Designing a minibinder for a bacterial 8-oxo-dGTP diphosphatase

A phenylalanine in a loop is the landmark of this site on a bacterial 8-oxo-dGTP diphosphatase. Around it lie nonpolar side chains from strands and helices, bordered by arginines and tyrosines. The starting binder, 63 residues long, laid two helices across this surface. All structures and binding effects here came from computation, not experiment.

Target: MRRKIRVVGAMIERDGKYLITQRPARASLPLLWEFPGGRVEPGETDEEALARELSEEMGIEVAVGPRVIHVEHAYESYDIDFCVYRCRHVDGVIQHQGVNDHRWVSPHELDDYEFPAADEKTIAKLLGL

Starting binder: QKELTKEEKKERRMNIFLSILLLIMNGKLDEFGIEQGIDPEEIEKAKEDFAEMIAENVIERYQ

Predicted starting complex, target first:
């Protein structure tokens, strides 16, 4: 049996803004901002995993829409699978149960938050630079 | 003073979007590596490979 890590993320939209969440201080990559999500557990669909993660982390319900990102890769002893879904916030007041903080941000406001820099060397290579 | 061109603004937004996407997976790869006892250097390599794969996916979508 090959080991596999499956990760799902949500681009949750409300009123033209996207939800970003801050990683807990005690987690890896602490206090950095991300789209919410998590690992898919055995026996779950992607939608079930998103529902569970968002409920556990923030106590919210979303309507899961189309998949906008899908990346798979196989290594010798394990596989990775990553999907991102566009979602709409449906119910629940965000609680900080598994995140340090949250923000609803417009696309232009994303510059105001600390994210890990994209690997410019990798990006330049892919663009043929 | 300094103005960004339309193409420079597009590139900046792409880099921010990529950064947000990379963080979702990178944290889980760290956890997975610890759980499975995978050499940290192999996990760092996987993060680099993932960055390339995500960048390719995003570029294809926004061509």
């Amino acid at each position: 049996m090959r080991r596999k890590i499956r990760v799902v993320g949500a681009m949750i939209e409300r009123d033209g803004k996207y939800l970003i969440t801050q990683r807990p201080a005690r987690a890896s990559l602490p206090l950095l901002w991300e789209f919410p999500g998590g690992r898919v557990e055995p026996g779950e669909t992607d939608e079930e995993a998103l529902a569970r993660e968002l409920s556990e982390e923030m106590g919210i319900e979303v309507a899961v829409g189309p998949r906008v990102i899908h990346v798979e890769h196989a290594y010798e002893s394990y596989d990775i699978d990553f999907c991102v879904y566009r979602c709409r916030h449906v119910d629940g007041v965000i609680q900080h149960q598994g995140v340090n903080d949250h923000r609803w941000v417009s696309p232009h406001e994303l510059d105001d938050y600390e994210f890990p820099a994209a690997d410019e060397k990798t990006i330049a290579k892919l663009l043929g630079l | 003073q300094k103005e960004l061109t339309k193409e420079e603004k597009k590139e900046r937004r792409m880099n921010i979007f990529l950064s947000i996407l990379l963080l979702i997976m990178n944290g889980k790869l760290d956890e997975f590596g610890i759980e499975q006892g995978i050499d940290p250097e192999e996990i760092e390599k996987a993060k680099e490979d993932f960055a390339e794969m995500i960048a390719e996916n995003v570029i294809e979508r926004y061509q």

That phenylalanine is the target's F35. A script chose the binder mutations, and each variant was made from, and compared with, the current lead.

1. F32I with E52D was strongly disfavored by the calculation. The binder's F32 had rested against target K4, I5 and Y78, and E52 against target L126, but the variant found no reliable placement. Losing the aromatic ring may have mattered, though the two mutations were not separated.

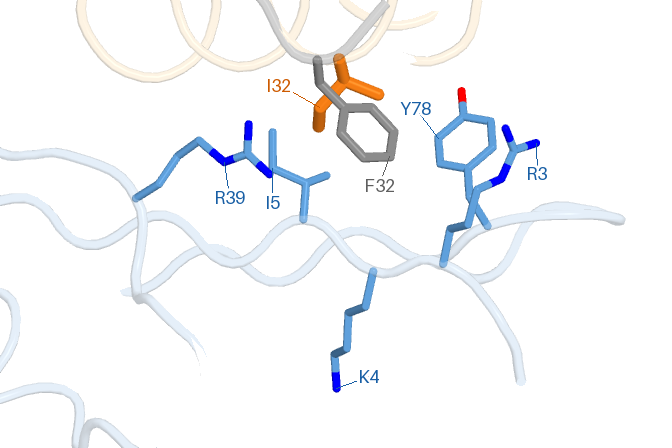
F32I overlaid on the earlier pose near target K4, I5 and Y78, with the old side chain gray, the new one orange and target residues blue. Dashes in these pictures mark polar contacts in a single prediction; the discussion ignores those that don't recur across predictions.

2. M25L gave much higher predicted affinity and became the current lead. In the first helix, methionine had touched target V7, I80 and F82; leucine kept V7 and F82. Next door, the binder's I24 left target F35, reached G37 and made a backbone hydrogen bond to E34. The less flexible leucine may have seated the helix better, though the contacts hardly explain so large a gain.

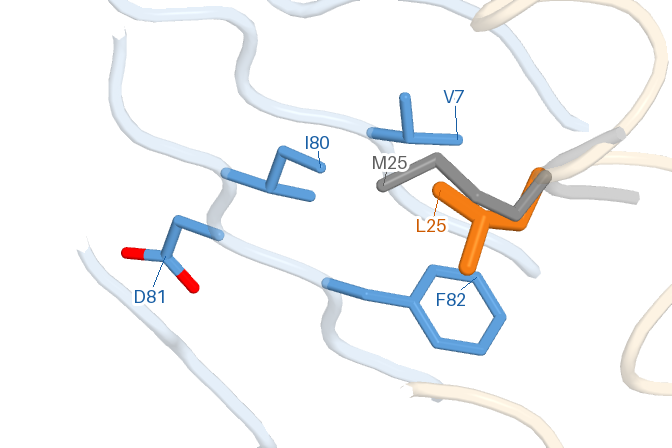
M25L beside target V7, I80 and F82.

3. With L21I, A46R and Y62K, the binder was far less likely to bind, by the model. L21 had packed against target F35 and V84, A46 had met target Y75, and Y62 had no lasting partner. No dependable pose emerged, so any blame on isoleucine's branching or arginine's bulk and charge remained a guess.

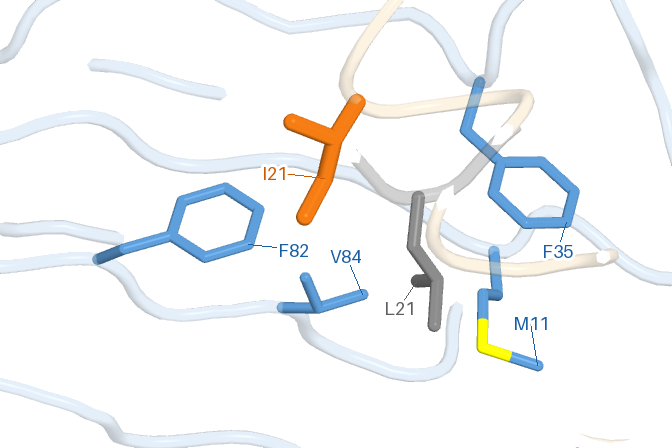
L21I overlaid on the earlier pose, among target M11, F35, F82 and V84.

4. E42S and I54S together were expected to hurt badly. In the second helix, E42 had only grazed target Y78, whereas I54 had covered target V71 and F82. The model could not settle on a complex. Putting a small, polar serine over that greasy patch was the likelier cause.

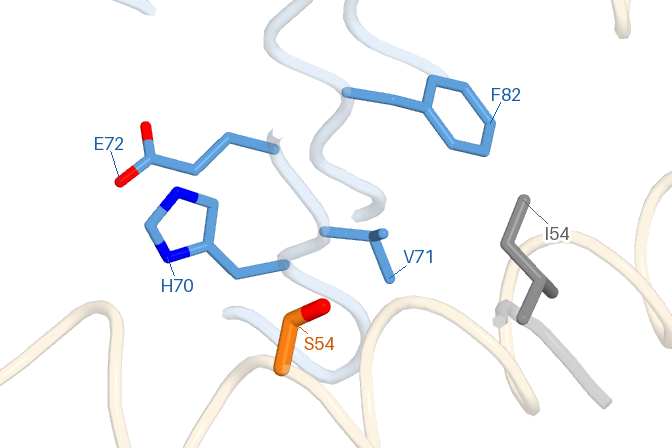
I54S overlaid on the earlier pose, near target V71 and F82.

5. M53Q lowered predicted affinity. Methionine had lain against target V71 and H73. Glutamine kept V71 and hydrogen-bonded to the backbone of target E72, but lost H73. The binder also shifted, pulling its I16 off target L110 and F115. In this setting, the new bond apparently did not make up for the lost packing.

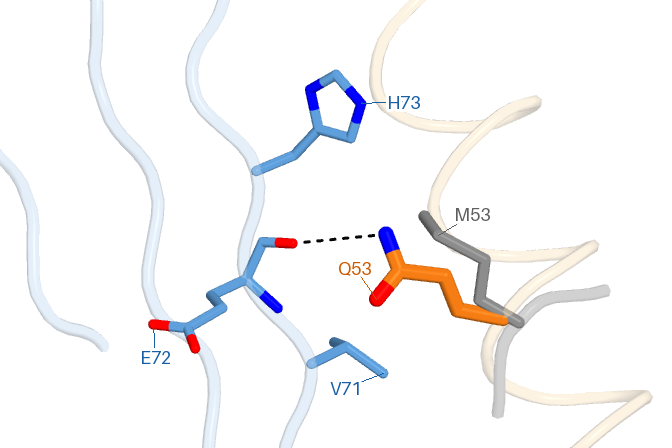
M53Q near target V71, E72 and H73, with the old binder overlaid on the new pose.

6. N26D plus A46V left predicted affinity about where it was, and neither was kept. Position 26 skimmed target L29 as either asparagine or aspartate, and valine at 46 met target Y75 just as alanine had. Neither side chain found a new partner.

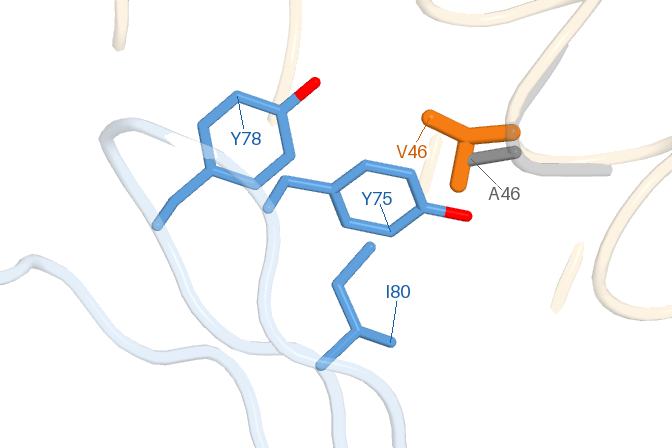
A46V beside target Y75, Y78 and I80.

7. The calculation came down heavily against E11R, R13I and L29Q. E11 had only brushed target L129, and R13 target P107, H108 and D111, but the binder's L29 had packed against target I5 and I80. No trustworthy pose remained. A polar amide in place of that leucine was a plausible, unisolated culprit.

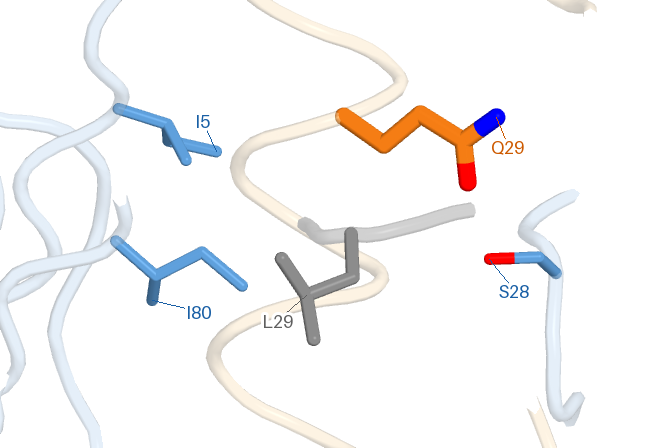
L29Q overlaid on the earlier pose, near target I5 and I80.

8. R13N with L21Y made binding much less likely, by the model. The complex again lacked a convincing arrangement. R13 had been peripheral, while L21 had sat against target F35 and V84, where a large ring with a hydroxyl may have fitted poorly.

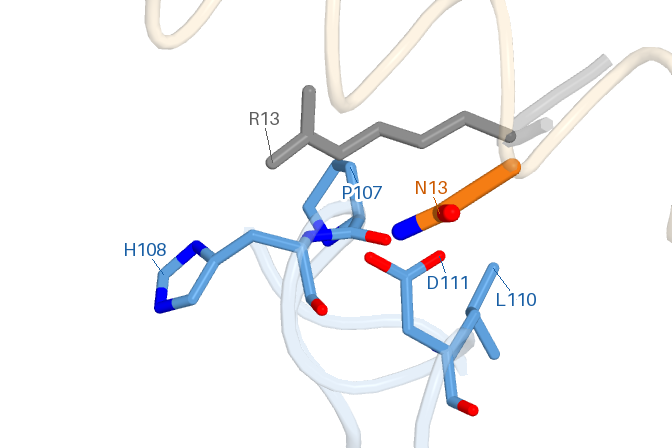
R13N overlaid on the earlier pose, near target P107, H108 and D111.

9. E11Q and I16T were expected to make little difference, and the current lead stayed. Glutamine made firmer contact with target L129, while the smaller threonine kept target L110 but gave up D111 and F115. Either this end of the helix was tolerant or the effects cancelled.

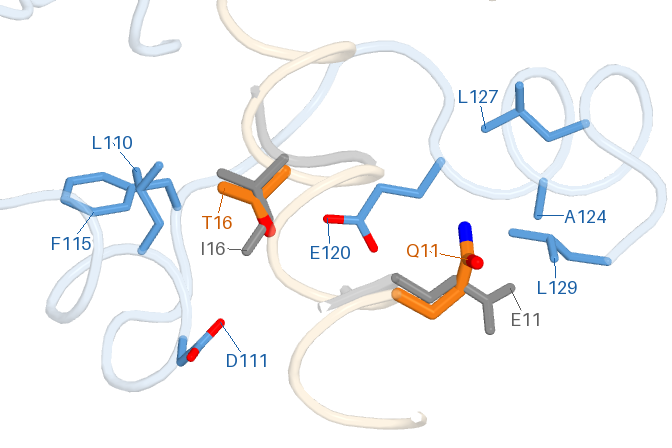
I16T and E11Q, with target L110, D111, F115 and L129.

10. K28R with N57K was favored by the calculation, and both were carried forward. Lysine at 28 had touched target V7, G38 and R39. Arginine kept V7 and R39, formed salt bridges with target E34 and E57, and hydrogen-bonded to the backbone of G37, despite the positive target R23 nearby. Binder position 57 stayed in light contact around target I69 and H70. Arginine's broad, hydrogen-bonding tip probably supplied the gain, though it was not tested alone.

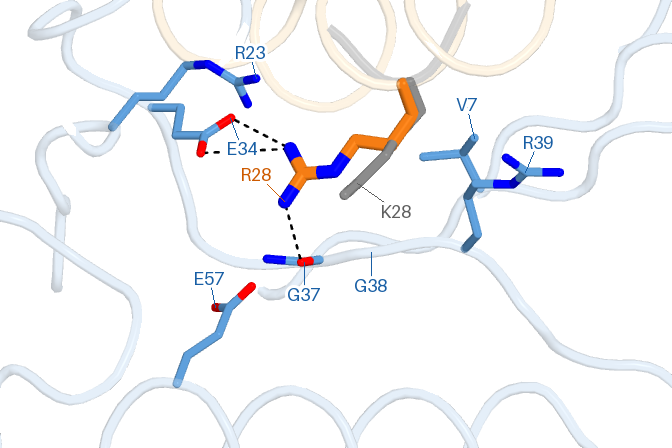
K28R among target V7, R23, E34, G37, R39 and E57.

11. Predicted affinity rose with D30N, Q36E and A46I, making this variant the current lead. Position 30 traded a hydrogen bond to target S28 for contact with P116 and a bond to the backbone of A117. Glutamine at 36 had touched target R3; the negative glutamate paired with both R3 and R39. Isoleucine at 46 reached beyond target Y75 to Y78 and I80. The binder shifted too, so no single mutation could claim the credit.

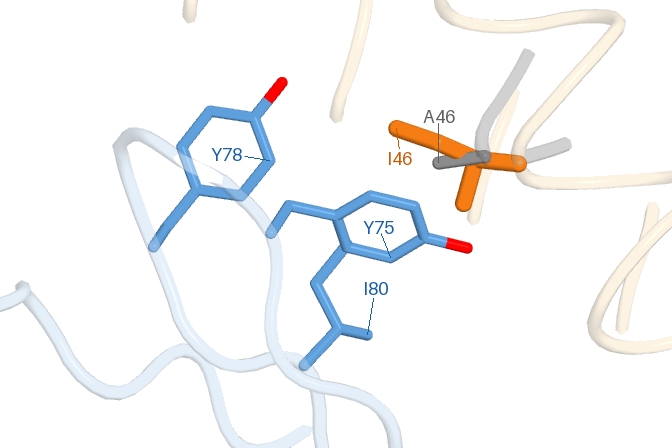
A46I against target Y75, Y78 and I80.

12. L21Y, N30M and I46Y were expected to hurt a great deal. Position 21 left target I69 and V84 for G9, F35 and a hydrogen bond to the backbone of A10. Methionine at 30 lost target P116 and A117. Tyrosine at 46 kept target Y75 and bonded to E76, but abandoned Y78 and I80. The pose moved, perhaps to accommodate the larger rings.

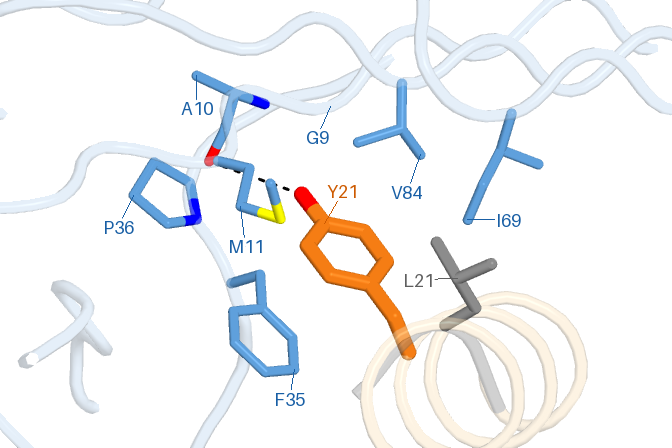
L21Y among target G9, A10, F35, I69 and V84.

13. E42D was roughly neutral in the calculation and was not kept. Glutamate had hydrogen-bonded to target Y78, while the shorter aspartate held no steady contact. That bond seemed to be worth little.

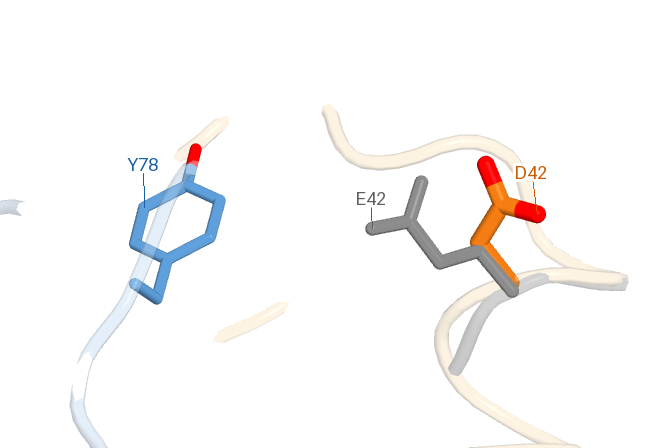
E42D beside target Y78.

14. E31D sharply reduced predicted affinity. Aspartate preserved the salt bridge to target R23 and even added a hydrogen bond to target S28. However, the binder moved, its N26 leaving target A118 and its N30 leaving P116. Holding the same salt bridge with a shorter side chain may have pulled the helix out of place.

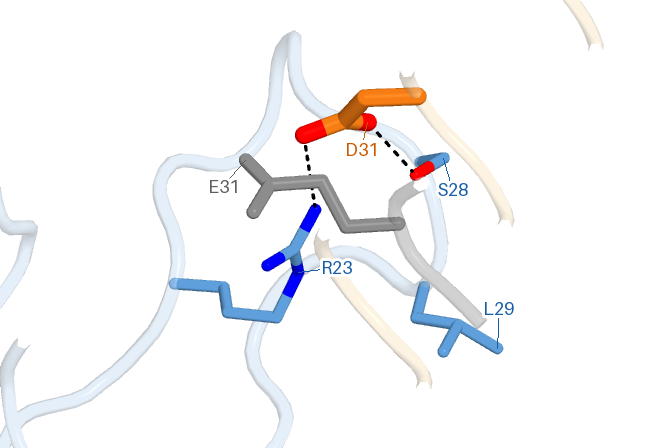
E31D near target R23, S28 and L29.

15. With L23R, D49A and M53Q, the binder was about as likely to bind, by the model, so the current lead stood. Arginine at 23 kept leucine's contacts with target F35 and F115, adding L110 and a salt bridge to D111. Alanine at 49 exchanged a hydrogen bond to target Y75 for contact with H73. Glutamine at 53 again touched target V71 and bonded to the backbone of E72. Its earlier cost may have been offset, or smaller now that M53 no longer touched H73.

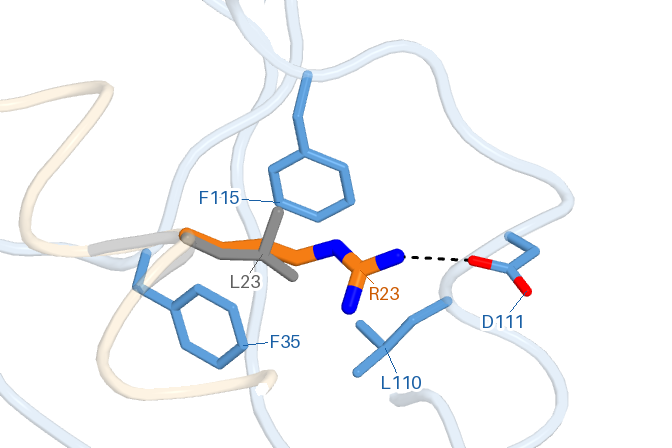
L23R with target F35, L110, D111 and F115.

16. L25I with R28Y was strongly disfavored by the calculation. Isoleucine kept target F82 and added V7. Tyrosine retained target V7, G37 and G38, including the backbone hydrogen bond, but could not replace arginine's salt bridge to target E34. That loss, or isoleucine's branching within the helix, may have driven the accompanying shift in pose.

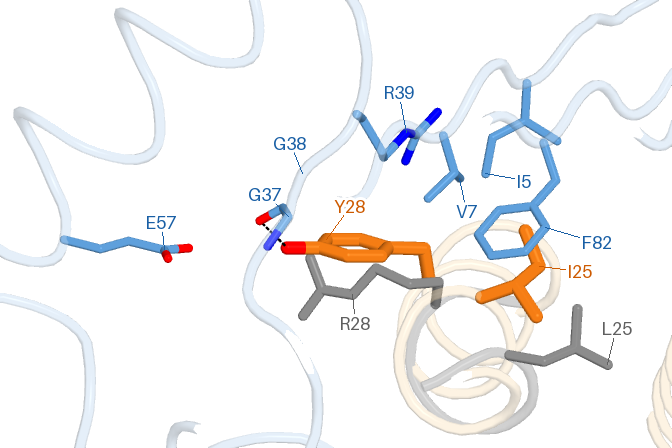
R28Y and L25I near target V7, G37, R39 and F82, with the old binder overlaid on the new pose.

17. I34K made predicted affinity far lower. Isoleucine had leaned on the target loop at S28 and L29, whereas lysine found no stable partner and the binder shifted. That nonpolar contact probably helped hold the first helix in place, and a positive charge may also have been unwelcome near the target's arginines.

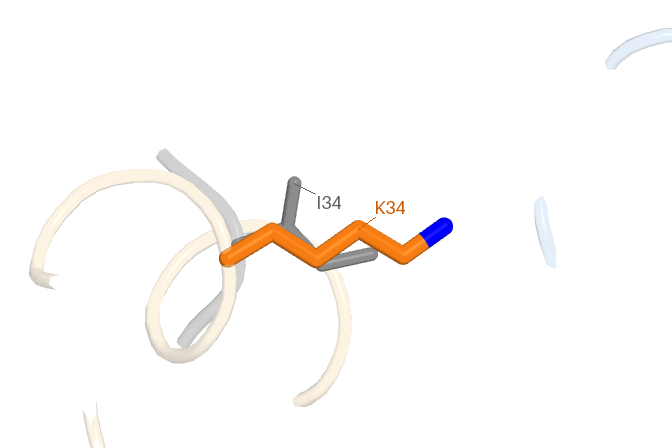
I34K, with the old binder overlaid on the new pose and no target residue close enough to draw.

The best design was variant 11, carrying M25L, K28R, D30N, Q36E, A46I and N57K. Its modelled interface was confident, and the calculation strongly favored it over the start.

Final binder: QKELTKEEKKERRMNIFLSILLLILNGRLNEFGIEEGIDPEEIEKIKEDFAEMIAEKVIERYQ

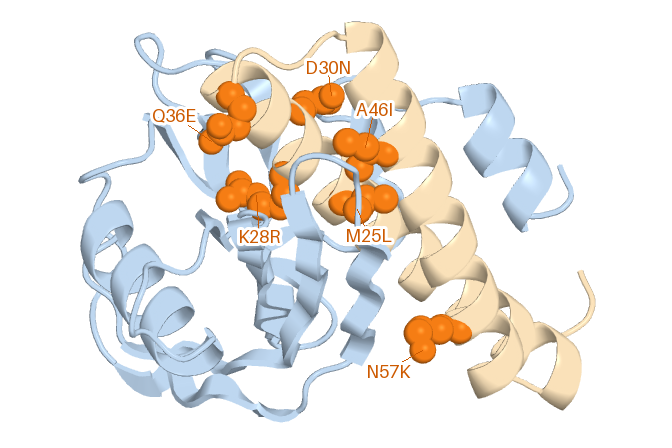
The final complex, with the target pale blue, the binder pale orange and side chains that differ from the start as orange spheres.

For this target, the predictions favored a nonpolar core. Binder I20, L21, I24 and L25 covered the patch around target F35, F82 and V84, while F50 and I54 covered V71 and F82. Leucine over methionine at 25 was the clearest single gain. Binder F32 and I46 shared target Y78 and I80, and I34 held the loop at target L29.

Around that core, the predictions favored matched polar groups: arginine at 28 for target E34, full-length glutamate at 31 for target R23, glutamate at 36 for target R3 and R39, and asparagine at 30 for the backbone of target A117. Binder positions 11, 16, 26 and 42 appeared more forgiving.

The clearest changes to avoid were aspartate at 31, lysine at 34 and, less consistently, glutamine at 53. Replacing L21, F32 or R28, or putting polar residues at 29 or 54, was also disfavored, though only alongside other mutations. An extra hydrogen bond was no guarantee of higher predicted affinity, especially when it came at the cost of packing.